# Swapping residues in a minibinder against a Rotaria RING-type protein

A phenylalanine on one of the target's helices stands out in this site, touched by two helices of the starting binder. Around it lie two tyrosines, a hydrophobic patch of proline, leucine and methionine, and several loops. The target is a RING-type domain-containing protein from Rotaria, possibly a single domain of it, and the binder is a helical minibinder of 93 residues.

Target sequence: MDLSNPTVRSYYIEFLRCAACSQNFEYENPLYHPITLPKCGHTMCKQCINIMGGQKECPQDQVSFENTPIDQLPTNYPLLMMIYRSSEVNI

Starting binder: SAEKEAKLLESLIELVDAVKNDPEKAIQQFTAVLVAAVDFMLEPGLSKREKRIIEKALDKIIELAEELKKRGINLDPQGVKFAKALAKEIKSQ

Backbone model:
């Protein structure tokens, strides 16, 4: 199975994108690592969190996460590993 | 392969446990199961039995995601959509 089905591939591509800026998550650049927000479940890159300043809210649903320091927000390591593997396999 | 099958089933057991005992841990564990399912699905020459194992695992994680949502715990919506698309694809094979 090679994810060539357009519907499957479309959902796969969207899973690999930041919910805030729509840029692809990247393994090699820590600013583009996927952070899965603990309350609402949306995943956004660290860069988008960094530029938010003082009002840290999910851009999709405005659920707050300002009580958690950025270094303690949960990096989605399983997703990060999938991003690494996809960059090596050209999927 | 037996290795990919074991990893998928073990990660699924951990997810089931997290849903019961530590629902916030389930957020990352859901992604771990999904990744393990993709890794298994990408292997060439999957048997009918292996496809059924992947199908059942995907169906289970979708069911658990709906259960968690009813309890106010949200998994990544894009991950849930992807899991549903994979489940449809494996059923069509």

All structures and shifts in binding here come from calculation, with none observed at the bench. Each mutant is made from the template, meaning the best design so far.

## 1. D76S

D76S leaves predicted affinity about level. The binder's D76, in the loop before helix 4, hydrogen-bonds to target T43, whereas serine only brushes target F15 and G41. That bond appears dispensable here. The template keeps aspartate.

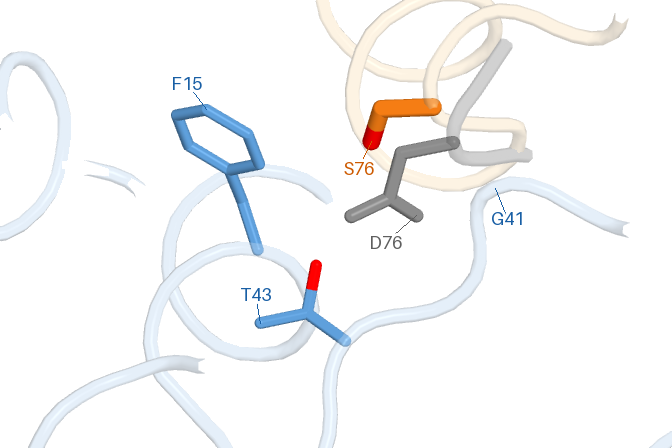
D76S beside target F15, G41 and T43, with the old side chain gray, the new one orange and target residues blue. Only one of the repeated predictions is pictured each time, with dashes for its possible hydrogen bonds; only those that persist from model to model count as bonds in the text.

## 2. E89M

The E89M mutant ranks alongside the template and is set aside. On binder helix 4, glutamate lies against target M1, N5 and V8 and hydrogen-bonds to N5. Methionine retains only M1 and V8, so nonpolar contact may make up for the lost bond.

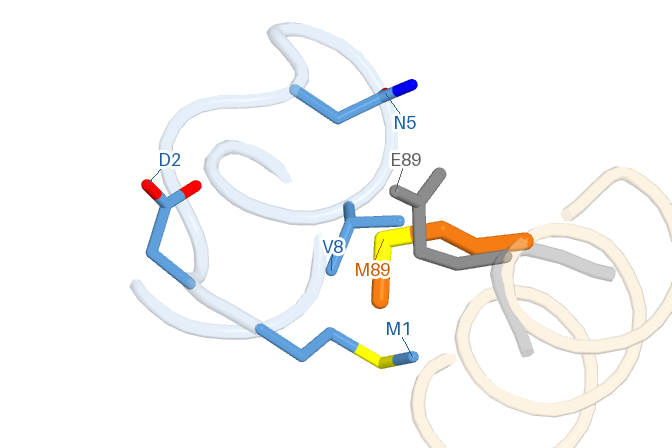
E89M with target M1, D2, N5 and V8.

## 3. Q78K

With Q78K, predicted affinity rises. Glutamine, early in binder helix 4, rests on target F15. Lysine preserves that contact, packs against target E14 while forming a salt bridge to it, and hydrogen-bonds to the backbone of target E14 and R17. Its hydrocarbon stem plausibly suits the ring while its charged tip reaches the oxygens beyond. This mutant becomes the template.

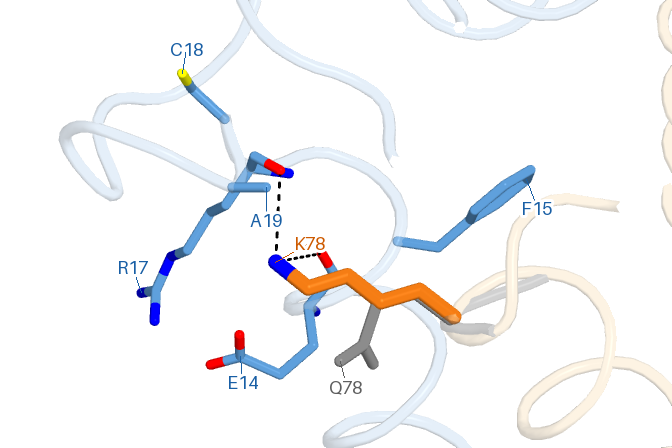
Q78K with target E14, F15 and R17.

## 4. Q28Y, P77F, K78Y, G79P

Together, Q28Y, P77F, K78Y and G79P rank worse and are dropped. Binder Y78 reaches target Y11, F15 and H42 but gives up the E14 salt bridge. Binder Y28 trades hydrogen bonds to the target backbone for contact with T36 and P74. Binder position 77 moves from target H42 to C40, and the new proline meets target G41.

The pose also shifts, and binder T31 loses its hold on target N76. With so much changing, no single swap can be blamed.

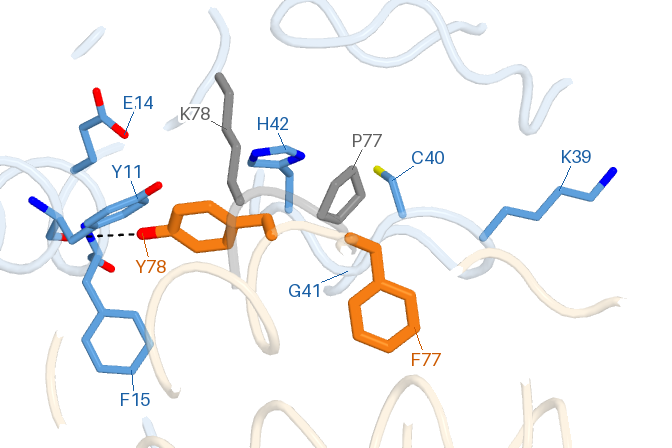
K78Y and P77F with target Y11, E14, F15, C40 and H42, the old binder laid onto the new pose.

## 5. F82L

The calculation is indifferent to F82L, so phenylalanine stays. From binder helix 4, either side chain nestles against target Y11, Y12 and F15. Elsewhere, binder M41 and E43 gain backbone hydrogen bonds to target M1. This aromatic cluster seems to accept a sizeable aliphatic partner as readily as a ring.

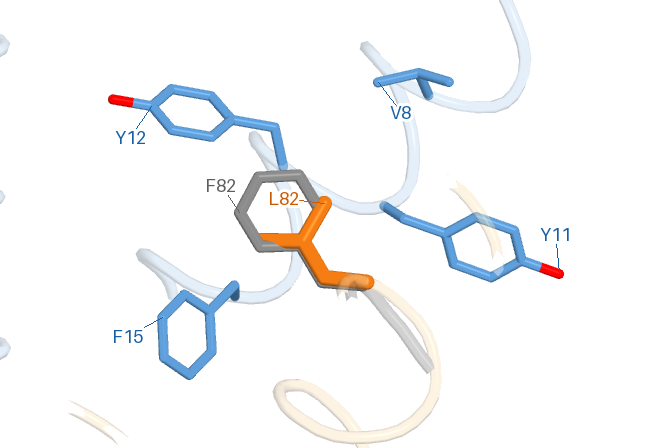
F82L among target V8, Y11, Y12 and F15.

## 6. V35I, D39Y, M41Y, I90Y

The mutant carrying V35I, D39Y, M41Y and I90Y is expected to be a weaker binder. On binder helix 2, I35 adds target P78 to its M82 contact, Y39 lies on target M82 where aspartate grazed R85, and Y41 meets target L3 in place of M1.

On helix 4, Y90 loses target M1 without finding a steady partner, and binder K78 loses its bond to the backbone of target E14. Three tyrosines may be too bulky here, though their effects cannot be separated. The template stands.

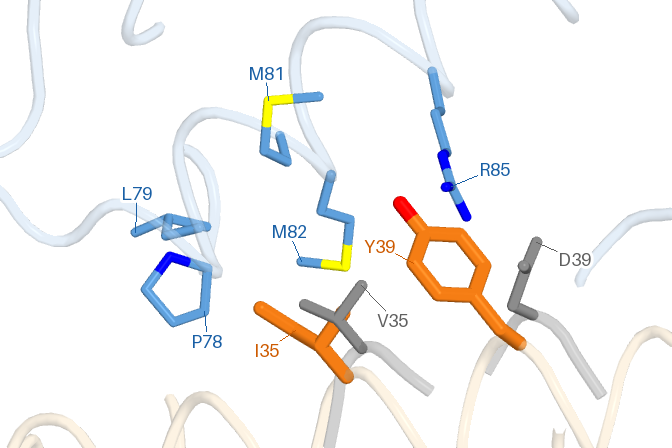
V35I and D39Y with target P78, M82 and R85.

## 7. L34M, V35K, D76Y, P77D

Predicted affinity falls sharply with L34M, V35K, D76Y and P77D, and none is kept. Binder M34 hardly reaches target F15, which leucine packed against, and K35 brings a charge to the target's nonpolar P78, M81 and M82. Binder Y76 exchanges the bond to target T43 for contact with G41, while D77 hydrogen-bonds to target H42. Stripping water from the new charges could be costly, as could losing the proline, but neither cause is isolated.

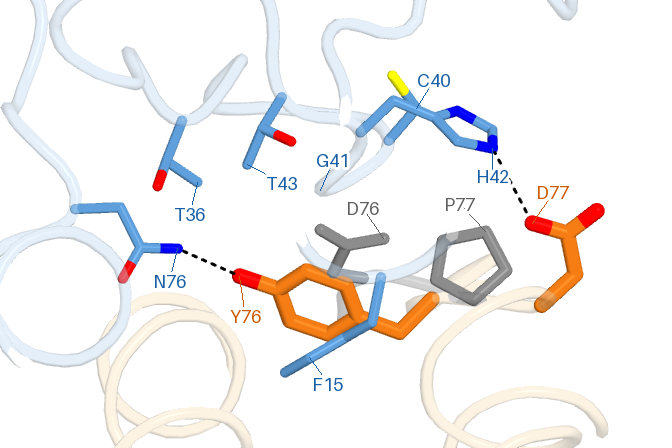
D76Y and P77D with target G41, H42 and T43.

## 8. F82N

F82N is strongly disfavored by the calculation and is discarded. The mutant cannot be placed reliably on the target, so its contacts are unknown. Since leucine is tolerated, the likely explanation is that target Y11, Y12 and F15 need hydrophobic bulk, which a small, polar asparagine cannot supply.

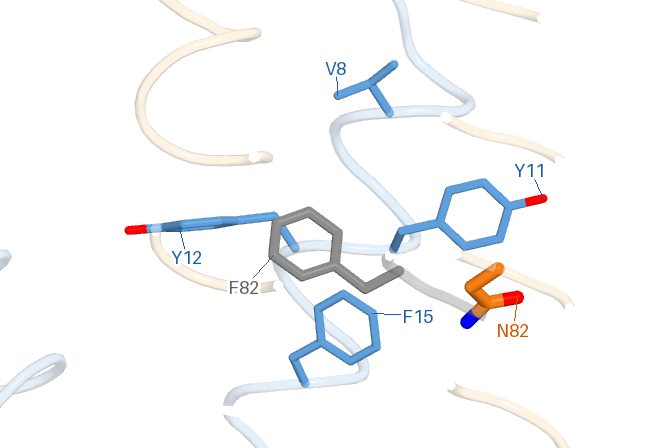
F82N with target V8, Y11, Y12 and F15.

## 9. N74G

N74G makes no clear difference to the ranking, and the template is unchanged. The binder's loop asparagine hydrogen-bonds to the backbone of target K39 and touches C40. Glycine bonds to K39 through its own backbone, which may be why the side chain is not missed.

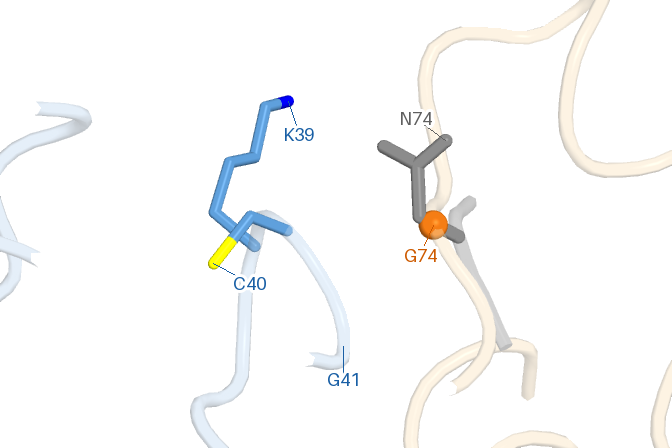
N74G beside target K39, C40 and G41.

## 10. D76T

D76T ranks far worse, so aspartate remains. Threonine loses the bond to target T43 and only skims C40 and G41. Binder T31 also loses its hydrogen bond to target N76, although binder V35 gains target P78.

Serine gives up the T43 bond without penalty, so that loss alone is a poor explanation. Threonine's branched side chain may instead strain the loop and disturb the fit farther away.

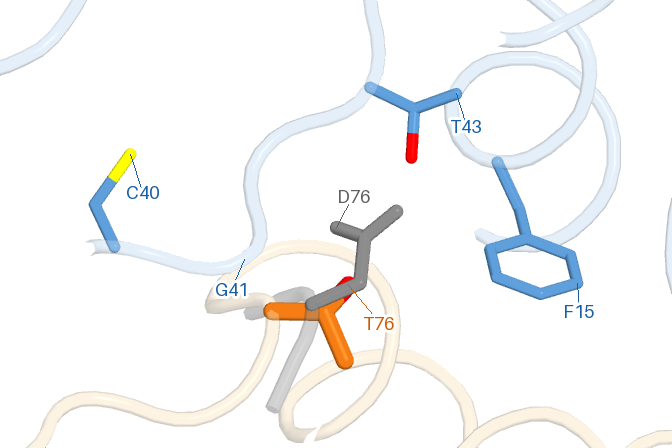
D76T with target F15, C40, G41 and T43.

## 11. I90V

Predicted affinity holds steady with I90V. Near the end of binder helix 4, both residues contact target M1, suggesting that isoleucine's extra carbon matters little. Binder D76 gains a backbone hydrogen bond with target G41, to no evident benefit. The swap is not adopted.

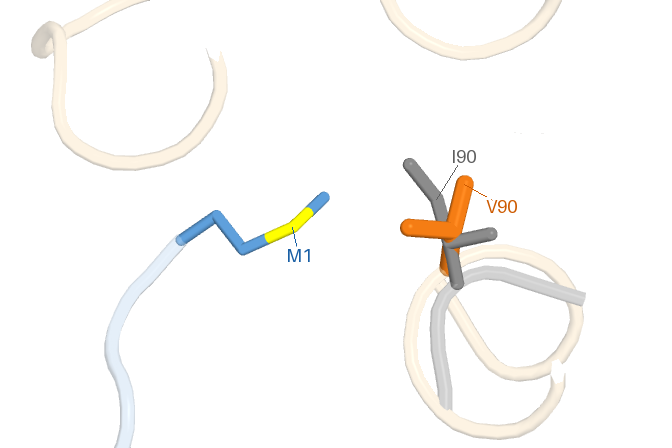
I90V next to target M1.

## 12. Q28I

The calculation favors Q28I, which joins Q78K in the template. On binder helix 2, glutamine hydrogen-bonds to the backbone of target T75 and Y77 and touches P78. Isoleucine forgoes those bonds and spreads across target P74, N76 and P78. Binder V35 also picks up target P78, and binder D76 bonds to the backbone of target G41.

Proline rings offer a nonpolar surface, and covering it may be worth more than hydrogen bonds that water could equally provide.

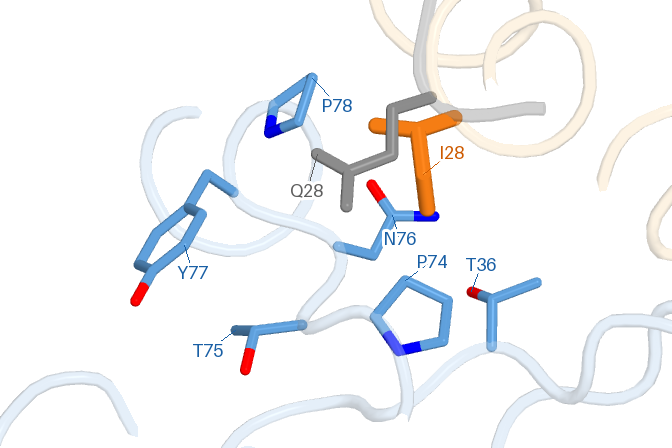
Q28I with target P74, T75, N76, Y77 and P78.

## 13. I27Q, N74G, L75F, E89H

Combining I27Q, N74G, L75F and E89H gives a mutant expected to be a stronger binder, and all four enter the template. Binder Q27 replaces packing against target T36 and P38 with a hydrogen bond to the K39 backbone, which binder G74 also engages. F75, like the leucine before it, scarcely meets the target. Binder H89 lies against target M1 and V8 and bonds to the D2 backbone, where glutamate bonded to N5.

Binder E24 now reaches target P38, and binder M41 settles on target L3 while bonding to the M1 backbone. The new bonds to the target's main chain may explain the gain. N74G is neutral alone on an earlier template, and the credit belongs to the set.

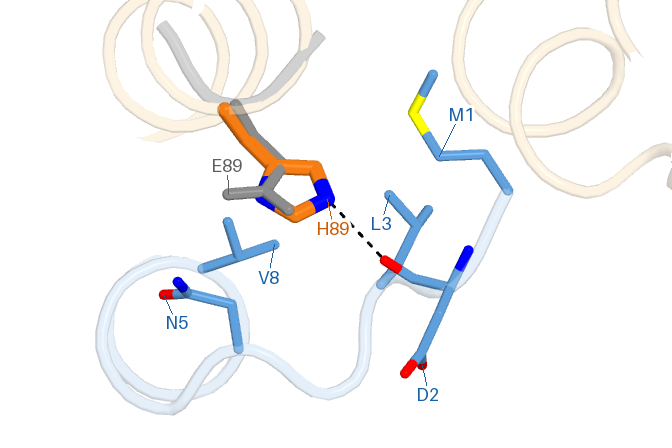
E89H with target M1, D2, N5 and V8.

## 14. K78P

K78P ranks about even with the template, which keeps lysine. Proline loses the salt bridge and the bonds to the backbone of target E14 and R17, making only glancing contacts.

The contacts do not fully explain this, given the earlier gain from lysine. Proline often suits the first turn of a helix, and new contacts, such as binder Q27 with target T36, may compensate.

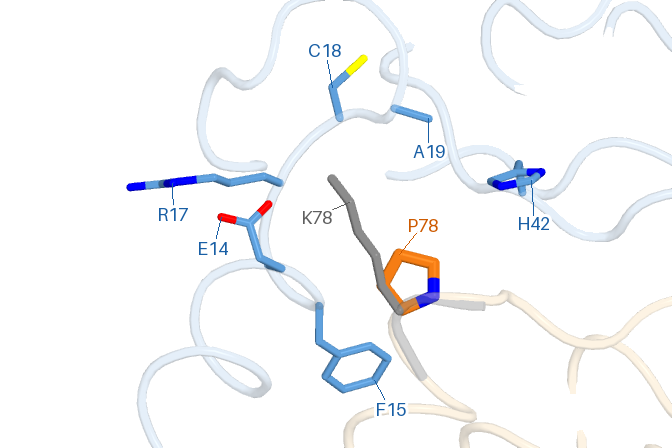
K78P with target E14, F15, R17 and H42.

## 15. P77G

With P77G, predicted affinity falls steeply, and the swap is rejected. The proline opening binder helix 4 sits against target H42, which glycine can hardly reach. Binder D76 takes up contact with H42, but binder E24 and M41 lose target P38 and L3, respectively. Glycine probably both removes a packing surface and loosens the start of the helix.

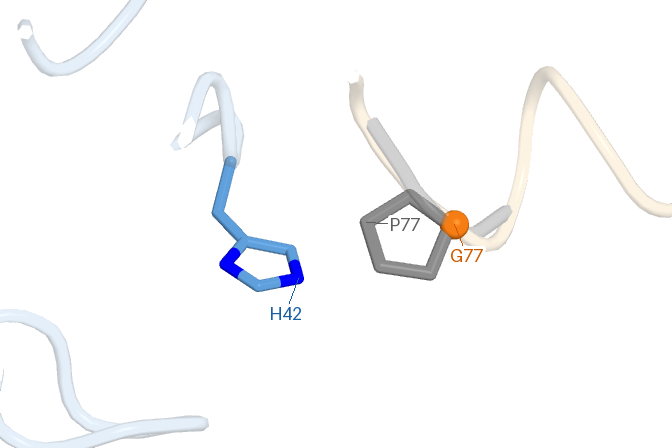
P77G beside target H42.

## 16. L42K

L42K is disfavored by the calculation. At the end of binder helix 2, leucine packs against target L3, whereas lysine merely grazes M1. Binder M41 also loses L3, and binder E43 and L46 let go of M1. A charge seems ill suited to the nonpolar surface holding the target's N-terminus. Leucine stays.

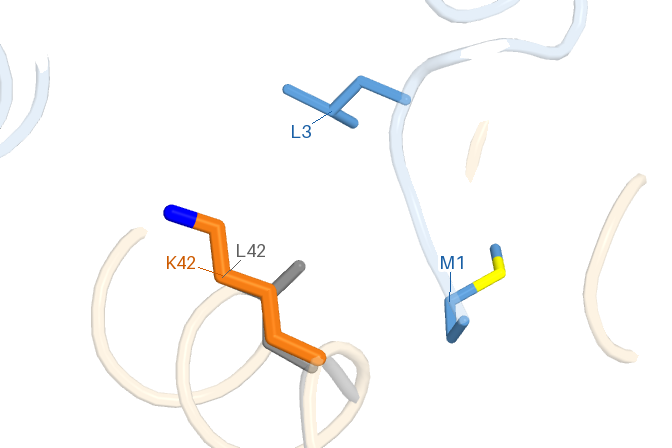
L42K with target M1 and L3.

## 17. K81M

K81M is expected to bind about as well as the template and is not carried forward. Both side chains reach from binder helix 4 to target Y11, suggesting that this contact uses lysine's hydrocarbon stem and has little need of its charge.

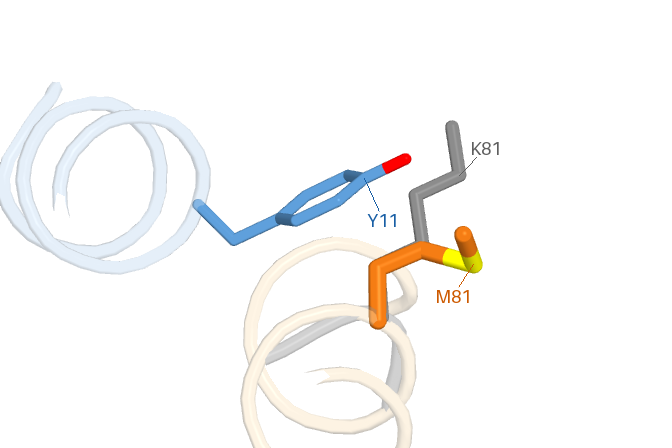
K81M against target Y11.

## The final design

Mutant 13 is the best overall and ranks far better than the start, with a confidently predicted interface. It carries I27Q, Q28I, N74G, L75F, Q78K and E89H.

Final binder: SAEKEAKLLESLIELVDAVKNDPEKAQIQFTAVLVAAVDFMLEPGLSKREKRIIEKALDKIIELAEELKKRGIGFDPKGVKFAKALAKHIKSQ

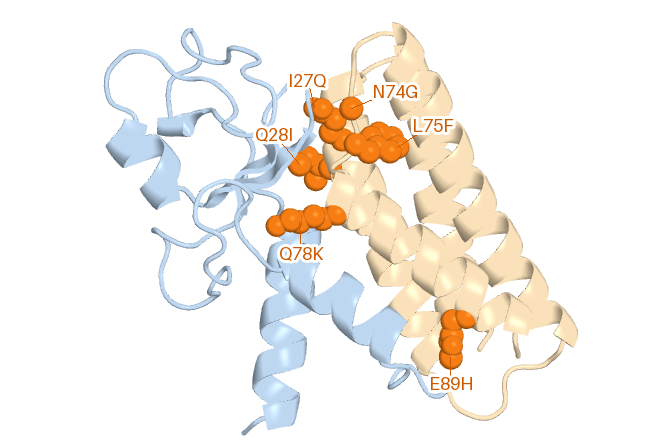
The final complex, with the target pale blue, the binder pale orange and side chains that differ from the start as orange spheres.

## What this target wants

The predictions favor nonpolar side chains on the target's hydrophobic patches. Binder position 82 needs hydrophobic bulk, such as phenylalanine or leucine, against target Y11, Y12 and F15. Isoleucine at 28 suits target P74 and P78, and leucine at 42 suits target L3. Binder T31, L34 and V35 fill out this face in the models, though none is tested alone.

Around these patches, the calculation prefers proline to glycine at binder position 77, against target H42, and accepts aspartate or serine at 76. At 78, lysine reaching target E14 outranks glutamine, although proline matches it in the final template. Binder Q27, G74, F75 and H89 are favored as a group, with hydrogen bonds to the backbone of target K39 and D2. Positions 81 and 90 tolerate methionine and valine, respectively.

The predictions argue most strongly against asparagine at binder position 82, threonine at 76 and glycine at 77, and also against lysine at 42. Added bulky aromatics and charges facing nonpolar surface are disfavored in several combined mutants, where the cost of each swap remains uncertain.